# Reshaping a minibinder for a SPOR domain-containing protein

The target was a SPOR domain-containing protein from Gammaproteobacteria.

Target sequence: MAQTVTAAYESEEAARNAVDELISDGYDQEKVFLDKENIQVKVMVPDSGQREAEEILKRHSPKDVWARPVQ

Starting minibinder: QVEIIGADLDNPRYVAIIERLIAEARAALARGLDHFELEVVLNGVTAAALYEPELDTDDYHTILTNARVDGVVEQFTIRIPKQ

Backbone model:
Amino acid sequence: MAQTVTAAYESEEAARNAVDELISDGYDQEKVFLDKENIQVKVMVPDSGQREAEEILKRHSPKDVWARPVQ
Amino acid sequence: QVEIIGADLDNPRYVAIIERLIAEARAALARGLDHFELEVVLNGVTAAALYEPELDTDDYHTILTNARVDGVVEQFTIRIPKQ
């Protein structure tokens, strides 16, 4: 089971900083997505990684953070 | 018509992985999946893609895609027309 974890930000700069921290912490770059139209970061993680990804994203002052289960 | 935004379509390594991703995304959509993740490895290219209904436009299902080629990851978009 996997999760797509999403965070919405106020600015593209905040979103890029969140991406940079995820990559710095060892997340696979191909599994981290920047949606520039909505100023959102999306990351593909196993269920066991959901909390850590949410914590990282929250450090960059998002407007909202949520997760969706994925097969 | 499928649209590709942000990929180097002159690079045959990108063309092959994109064709595979389109086929897999179409299969998932045809099964009625309203969100999915794809992972594909082909000819030394590693790709991941995701689809959620919130990414849709009026006319397209929008697939966010990353491909790793020679250690470089580039993000691009595949847009598949709605039926």
């Amino acid at each position: 089971m996997a999760q797509t974890v999403t965070a919405a930000y106020e600015s593209e700069e905040a979103a890029r900083n969140a991406v940079d921290e995820l990559i710095s912490d060892g997340y696979d770059q191909e599994k981290v997505f920047l949606d520039k139209e909505n100023i959102q970061v999306k990351v593909m993680v196993p269920d066991s990684g959901q909390r850590e990804a949410e914590e990282i994203l929250k450090r960059h002052s998002p407007k909202d953070v949520w997760a969706r289960p994925v097969q | 018509q499928v649209e590709i935004i942000g990929a180097d379509l002159d690079n045959p390594r990108y063309v092959a992985i994109i064709e595979r991703l389109i086929a897999e995304a179409r299969a998932a959509l045809a099964r009625g999946l309203d969100h999915f993740e794809l992972e594909v490895v082909l000819n030394g290219v590693t790709a991941a893609a995701l689809y959620e209904p919130e990414l849709d436009t009026d006319d397209y299902h929008t697939i966010l895609t990353n491909a790793r080629v020679d250690g470089v990851v580039e993000q691009f978009t595949i847009r598949i027309p709605k039926q």

All structures and binding outcomes here were predicted by computer, and none was measured.

## The binder's second strand and its neighbors

The first step changed the binder's E to Q at position 37 and E to D at position 52, and was predicted to boost binding. Q37 kept a hydrogen bond to target T4 and contact with M44 and V70, and added a hydrogen bond to the target's Q3 backbone, plausibly because an amide can donate where a carboxylate cannot. On the third strand, D52 moved its salt bridge from target K42 to target R68. Either mutation could have helped, and both entered the current lead.

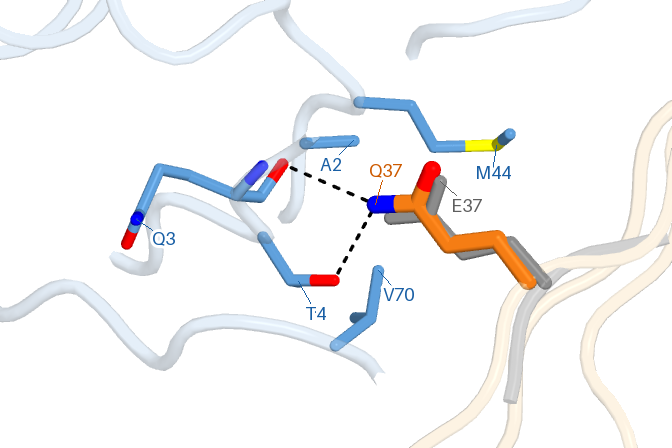
E to Q at position 37, with the old side chain gray, the new one orange, and target Q3, T4, M44 and V70 blue. Here and below, any dashes link polar atoms that lie close in one sampled model; the description keeps to bonds found in a majority of the models.

Next, Q to M at position 37 with E to D at position 54 came out behind the current lead in the prediction. D54 preserved a salt bridge to target K42, but methionine made neither of glutamine's hydrogen bonds, which seemed the likelier cost.

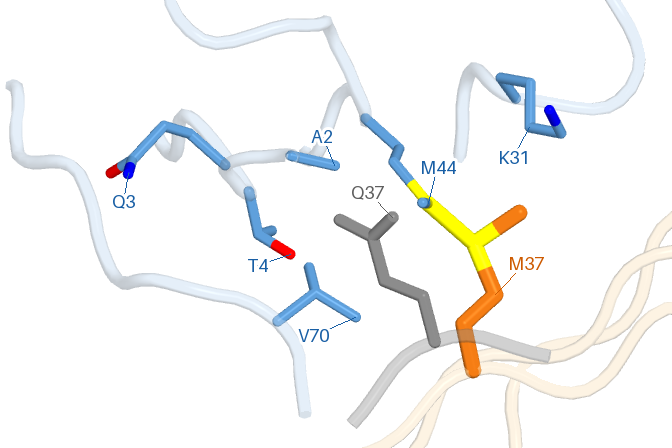
Q to M at position 37, near target Q3, T4, K31, M44 and V70.

## Across the binder's sheet

D to G at position 52 with V to I at position 73 was predicted to be harmless, without displacing the current lead. Isoleucine rested against target Q29 and E30 as valine had. Glycine gave up the salt bridge to target R68, suggesting that this link was dispensable.

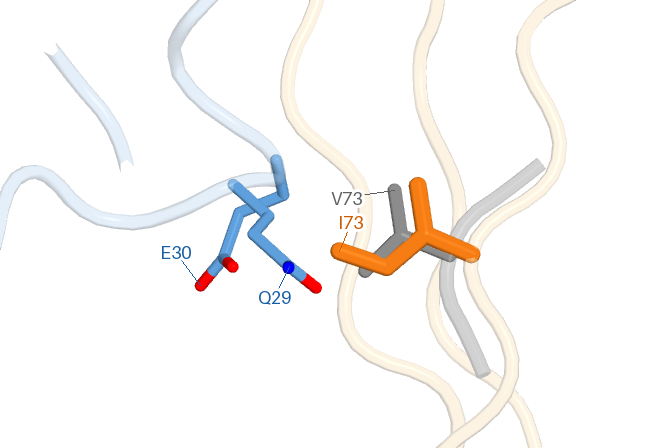
V to I at position 73, beside target Q29 and E30.

The following step, L to Q at position 50 and N to V at position 66, was computed to be strongly unfavorable. Q50 lost leucine's contact with target F33. V66 still touched that ring, but could not hydrogen bond to the target backbone at E30 and V32. Either loss could have mattered.

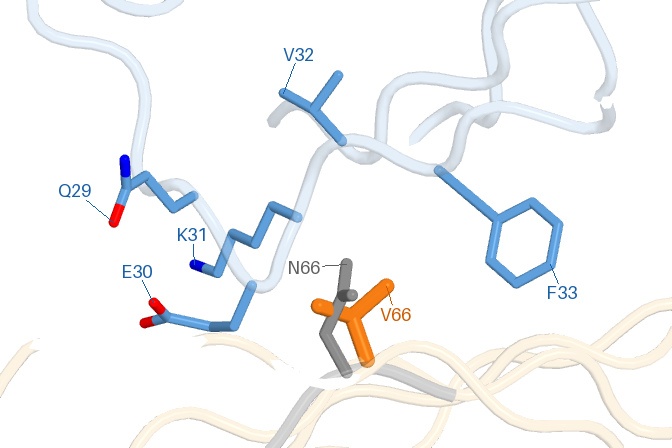
N to V at position 66, facing target E30, V32 and F33.

Changing E to V at position 39 and A to R at position 48 came out level in the prediction and was not kept. V39 lost a salt bridge to target K31 and contact with M44. R48 paired with target E30, perhaps compensating, although it also brought positive charge close to K31.

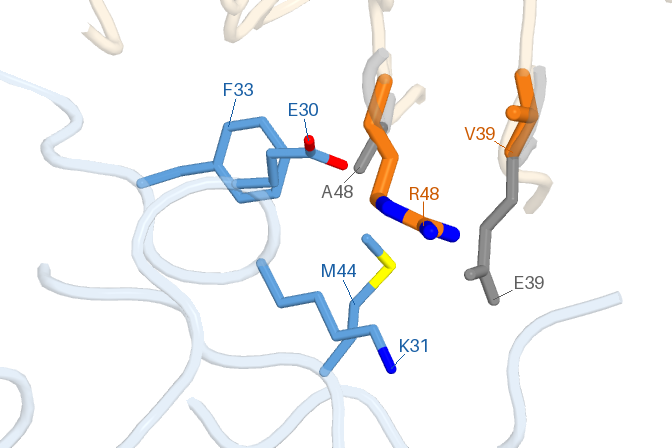
A to R at position 48 and E to V at position 39, with target E30, K31, F33 and M44.

On its own, V to Y at position 73 was predicted to diminish binding. This fifth-strand residue met target Q29 and E30 both before and after, so the contacts offered no explanation. The ring may simply have been too bulky.

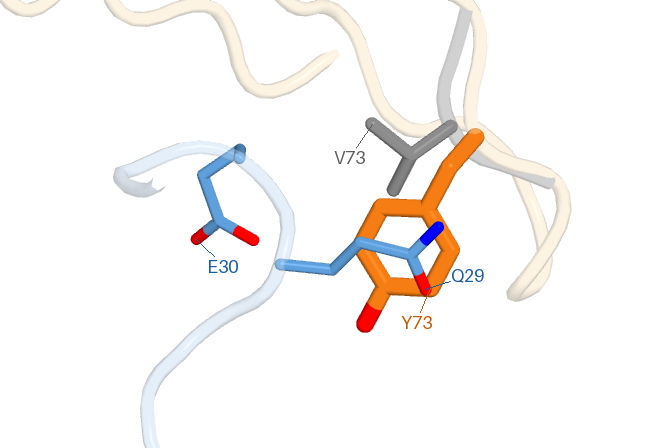
V to Y at position 73, beside target Q29 and E30.

## The loop after the third strand

L to A at position 55 was computed to be neutral, and the current lead stayed. Alanine gave up contact with target K42 and only grazed D35 and N38. Meanwhile, binder D52 paired with target K42 and binder E54 hydrogen bonded to target W66, possibly offsetting the loss.

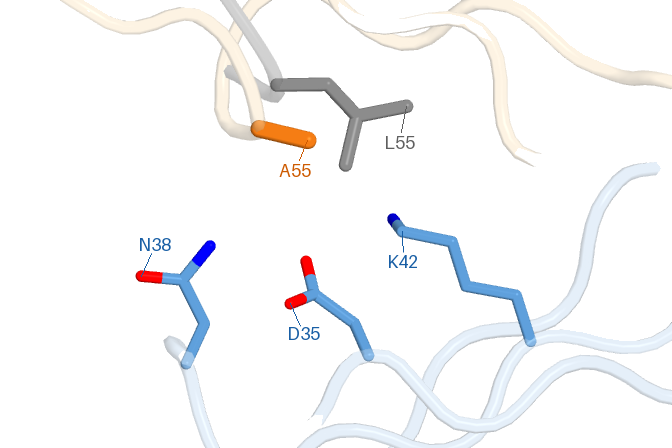
L to A at position 55, near target D35, N38 and K42.

P to W at position 53 came out ahead in the prediction and joined the current lead. Like proline, tryptophan only brushed target R68, so direct contact did not explain the gain. Binder L50 now reached target M44, hinting that the altered loop let the neighboring strand settle differently.

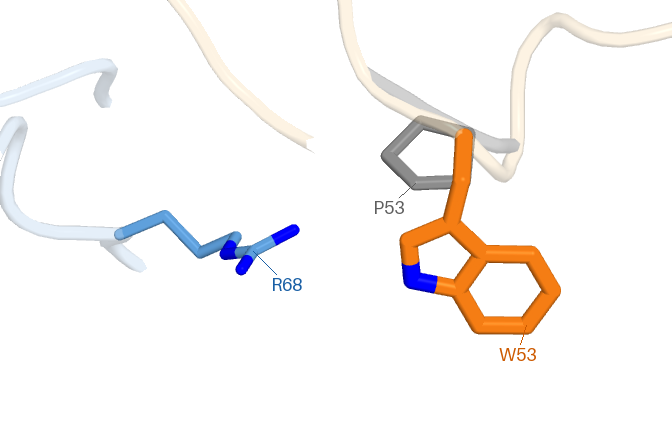
P to W at position 53, with target R68.

## The strands facing target K31 and M44

Q to S at position 37 with A to Y at position 48 was predicted to be harmful. The short serine lost the hydrogen bonds to target Q3 and T4. Tyrosine reached target K31 while binder E39 lost its salt bridge there, so crowding may have added to the cost.

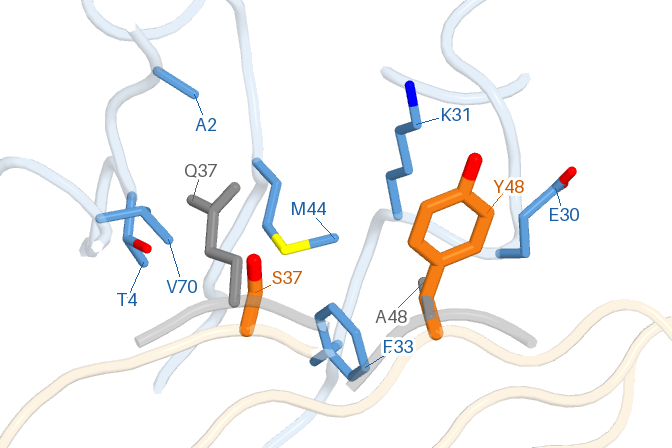
Q to S at position 37 and A to Y at position 48, among target T4, E30, K31 and M44.

Another step paired E to V at position 39 with T to I at position 46, and came out far behind in the prediction. Neither new side chain held a stable contact, whereas the old ones had engaged target K31, M44 and E30. The binder shifted, and its D34 and H35 let go of target R68.

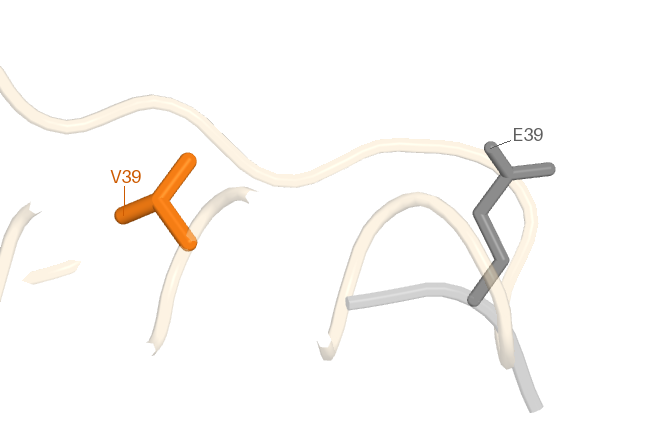
E to V at position 39, with the old binder superimposed on the new pose and no target residue near enough to draw.

E to V at position 39 with L to V at position 55 was predicted to diminish binding sharply. The old residues had engaged target K31, M44 and K42, but the variant could not be placed reliably, leaving its contacts unknown. V39 had been tolerated only alongside binder R48, consistent with compensation in that earlier pair.

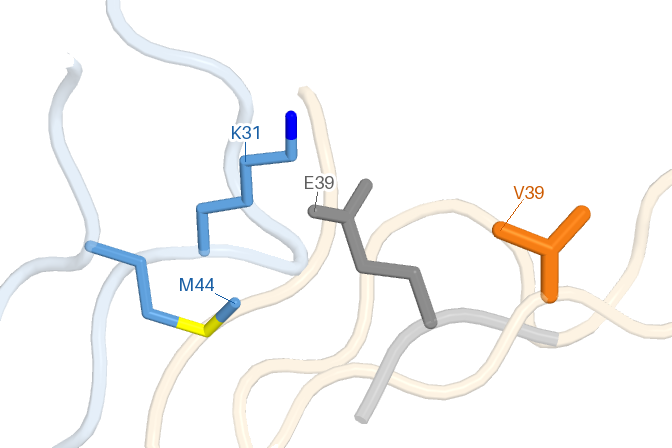
E to V at position 39, with the variant superimposed on the earlier pose beside target K31 and M44.

N to D at position 11 with Q to M at position 37 was computed to be unfavorable. Loop position 11 made no lasting target contact in either form. Methionine still lay against target M44 and V70 but lacked the bonds to Q3 and T4, suggesting that packing alone was insufficient.

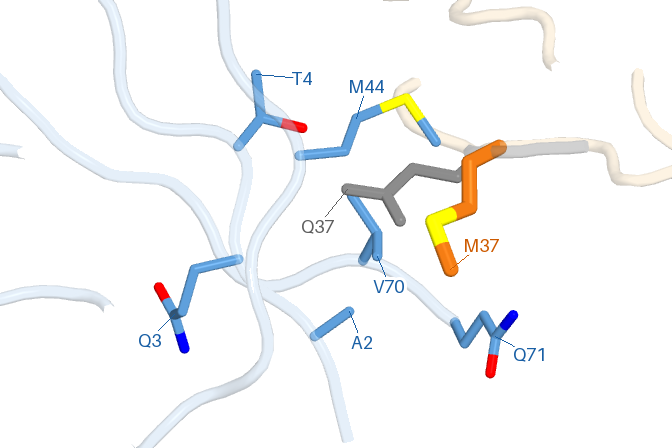
Q to M at position 37, near target Q3, T4, M44 and V70.

## Around target F33 and T4

D to S at position 34 with L to E at position 64 came out behind in the prediction. In its loop, S34 traded a salt bridge with target R68 for hydrogen bonds to target Q71. On the fourth strand, E64 still touched target F33, but a charged group probably suited that nonpolar ring less well than leucine.

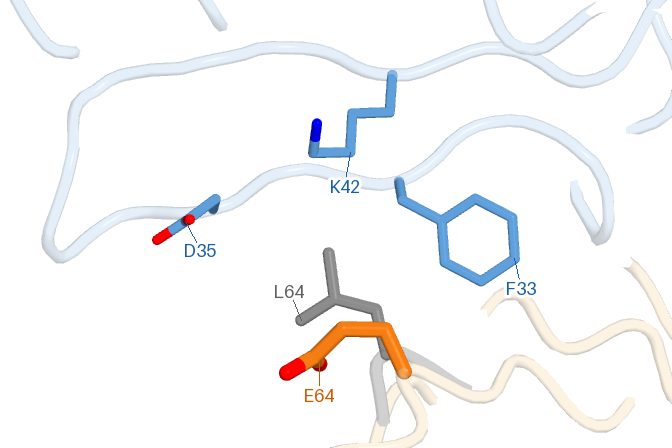
L to E at position 64, facing target F33, D35 and K42.

A single mutation, Q to F at position 37, was predicted to be very harmful. The ring abandoned both hydrogen bonds and lay against target K31, F33 and M44. Binder E39, A48 and L50 all lost contact with target M44, as though the larger group had pushed them aside.

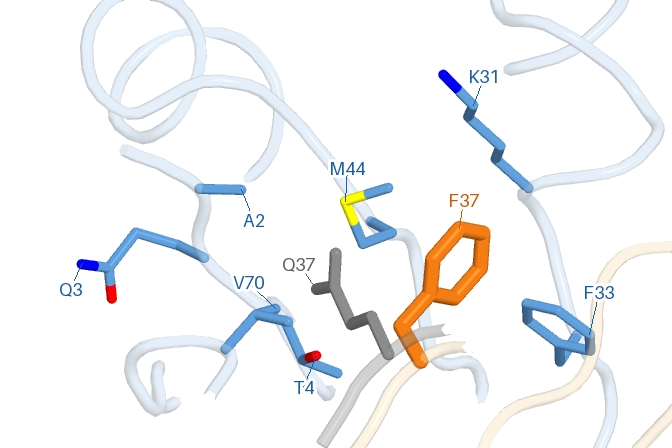
Q to F at position 37, among target Q3, T4, K31, F33 and M44.

Then A to V at position 48 with L to P at position 64 was computed to be highly unfavorable. Valine added contacts with target K31 and F33, while binder E39 lost its hold on target K31 and M44. Proline still met F33, but lacks a backbone amide hydrogen and may have distorted the fourth strand.

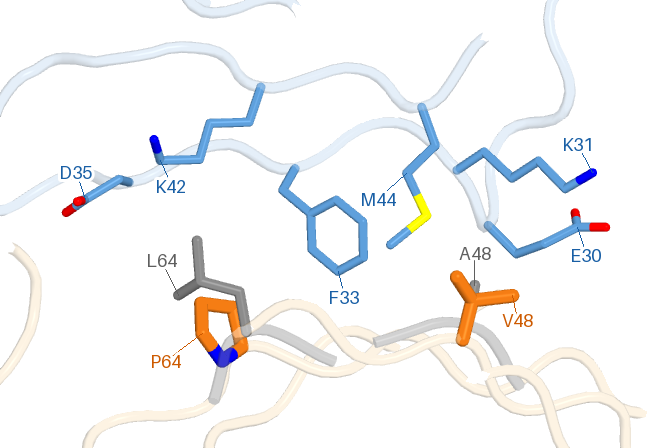
A to V at position 48 and L to P at position 64, with target E30, K31, F33 and M44.

Q to E at position 37 with D to E at position 52 came out far behind in the prediction. These restored starting residues formed salt bridges with target K31 and K42, respectively, and E52 also bonded to target T4. Yet E37 lost the bonds to target Q3 and T4, and binder H35 lost its own to T4. The new charge pairs apparently made poor substitutes.

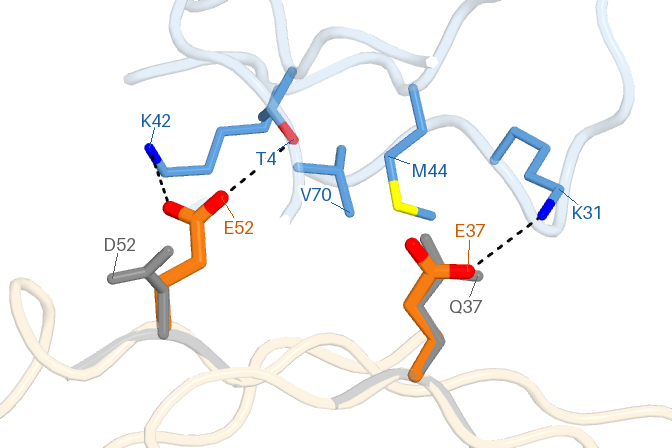
Q to E at position 37 and D to E at position 52, with the old binder superimposed on the new pose near target T4, K31 and K42.

A to Y at position 49 with L to Y at position 64 was predicted to diminish binding greatly. Position 49 hardly met the target either way, while Y64 kept target F33, reached K42 and hydrogen bonded to D35. Binder E39 and L50 lost target M44, so the added bulk may have disturbed how the sheet sat.

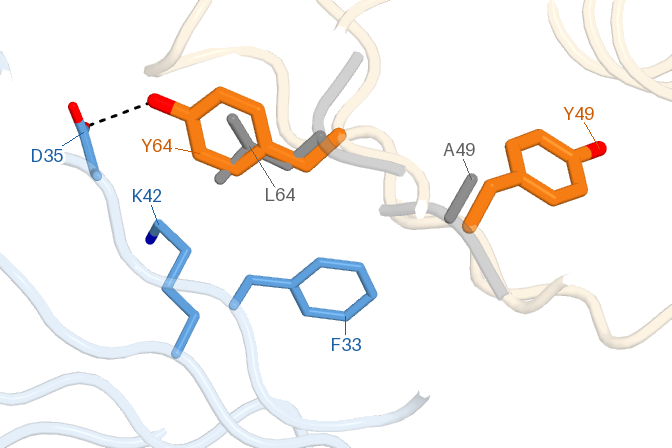
L to Y at position 64 and A to Y at position 49, with target F33, D35 and K42.

## Along target E30 to L34

Q to Y at position 75 was computed to be strongly unfavorable. Glutamine had hydrogen bonded to the backbone of target L34. Tyrosine lost that bond, despite touching target V19, F33 and L34 and making a backbone hydrogen bond to K36. Across the interface, binder D34 and H35 released target R68, suggesting a disturbance well beyond the mutation.

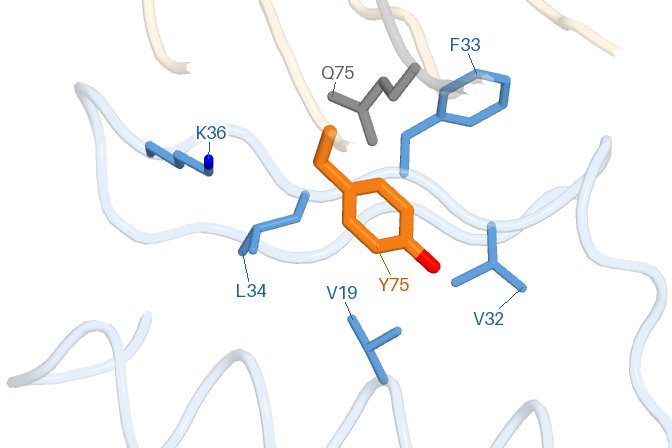
Q to Y at position 75, among target V19, F33, L34 and K36.

T to L at position 65 with R to T at position 68 was predicted to be harmful. Position 65 only skimmed target F33 in either form. Binder R68's salt bridge to target E30 became a hydrogen bond from threonine, and binder V73 lost contact with E30, making that patch the likelier source of the decline.

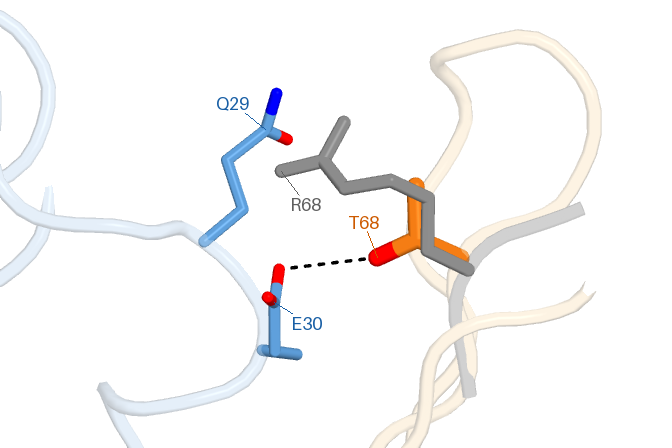
R to T at binder position 68, beside target Q29 and E30.

## The whole interface

The best design carried E to Q at position 37, E to D at position 52 and P to W at position 53. It came out far ahead of the start in the prediction, with a confidently modelled interface.

Final sequence: QVEIIGADLDNPRYVAIIERLIAEARAALARGLDHFQLEVVLNGVTAAALYDWELDTDDYHTILTNARVDGVVEQFTIRIPKQ

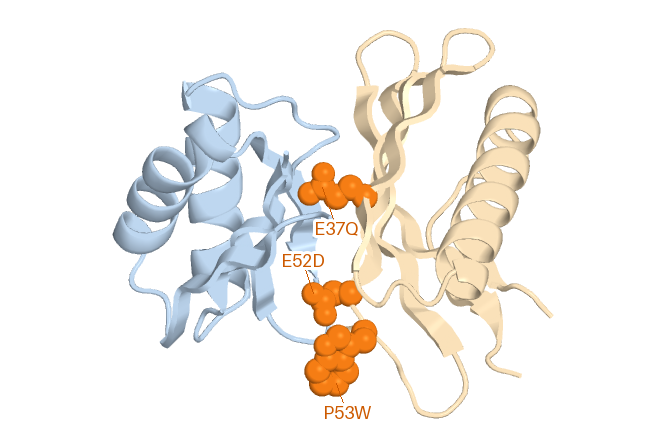
The final complex, with the target pale blue, the binder pale orange and side chains that differ from the start as orange spheres.

The predictions favored a binder sheet whose amide side chains hydrogen bonded to the target backbone: Q37, Q75 and, less certainly because it was never changed alone, N66. Among them, a small A48 and the aliphatic L50 and L64 covered target M44 and F33. Complementary charges surrounded this patch, with binder E39 meeting target K31, binder R68 meeting target E30, and binder D34 meeting target R68, while binder H35 bonded to target T4.

In the binder's loop, tryptophan was favored at position 53, perhaps indirectly, while positions 52 and 55 tolerated smaller residues. Position 73 suited valine or isoleucine over tyrosine. The predictions argued against replacing the amides or removing E39 without compensation and, on the evidence of paired mutations, against an aromatic ring at binder position 48 or 64, or glutamate or proline at 64.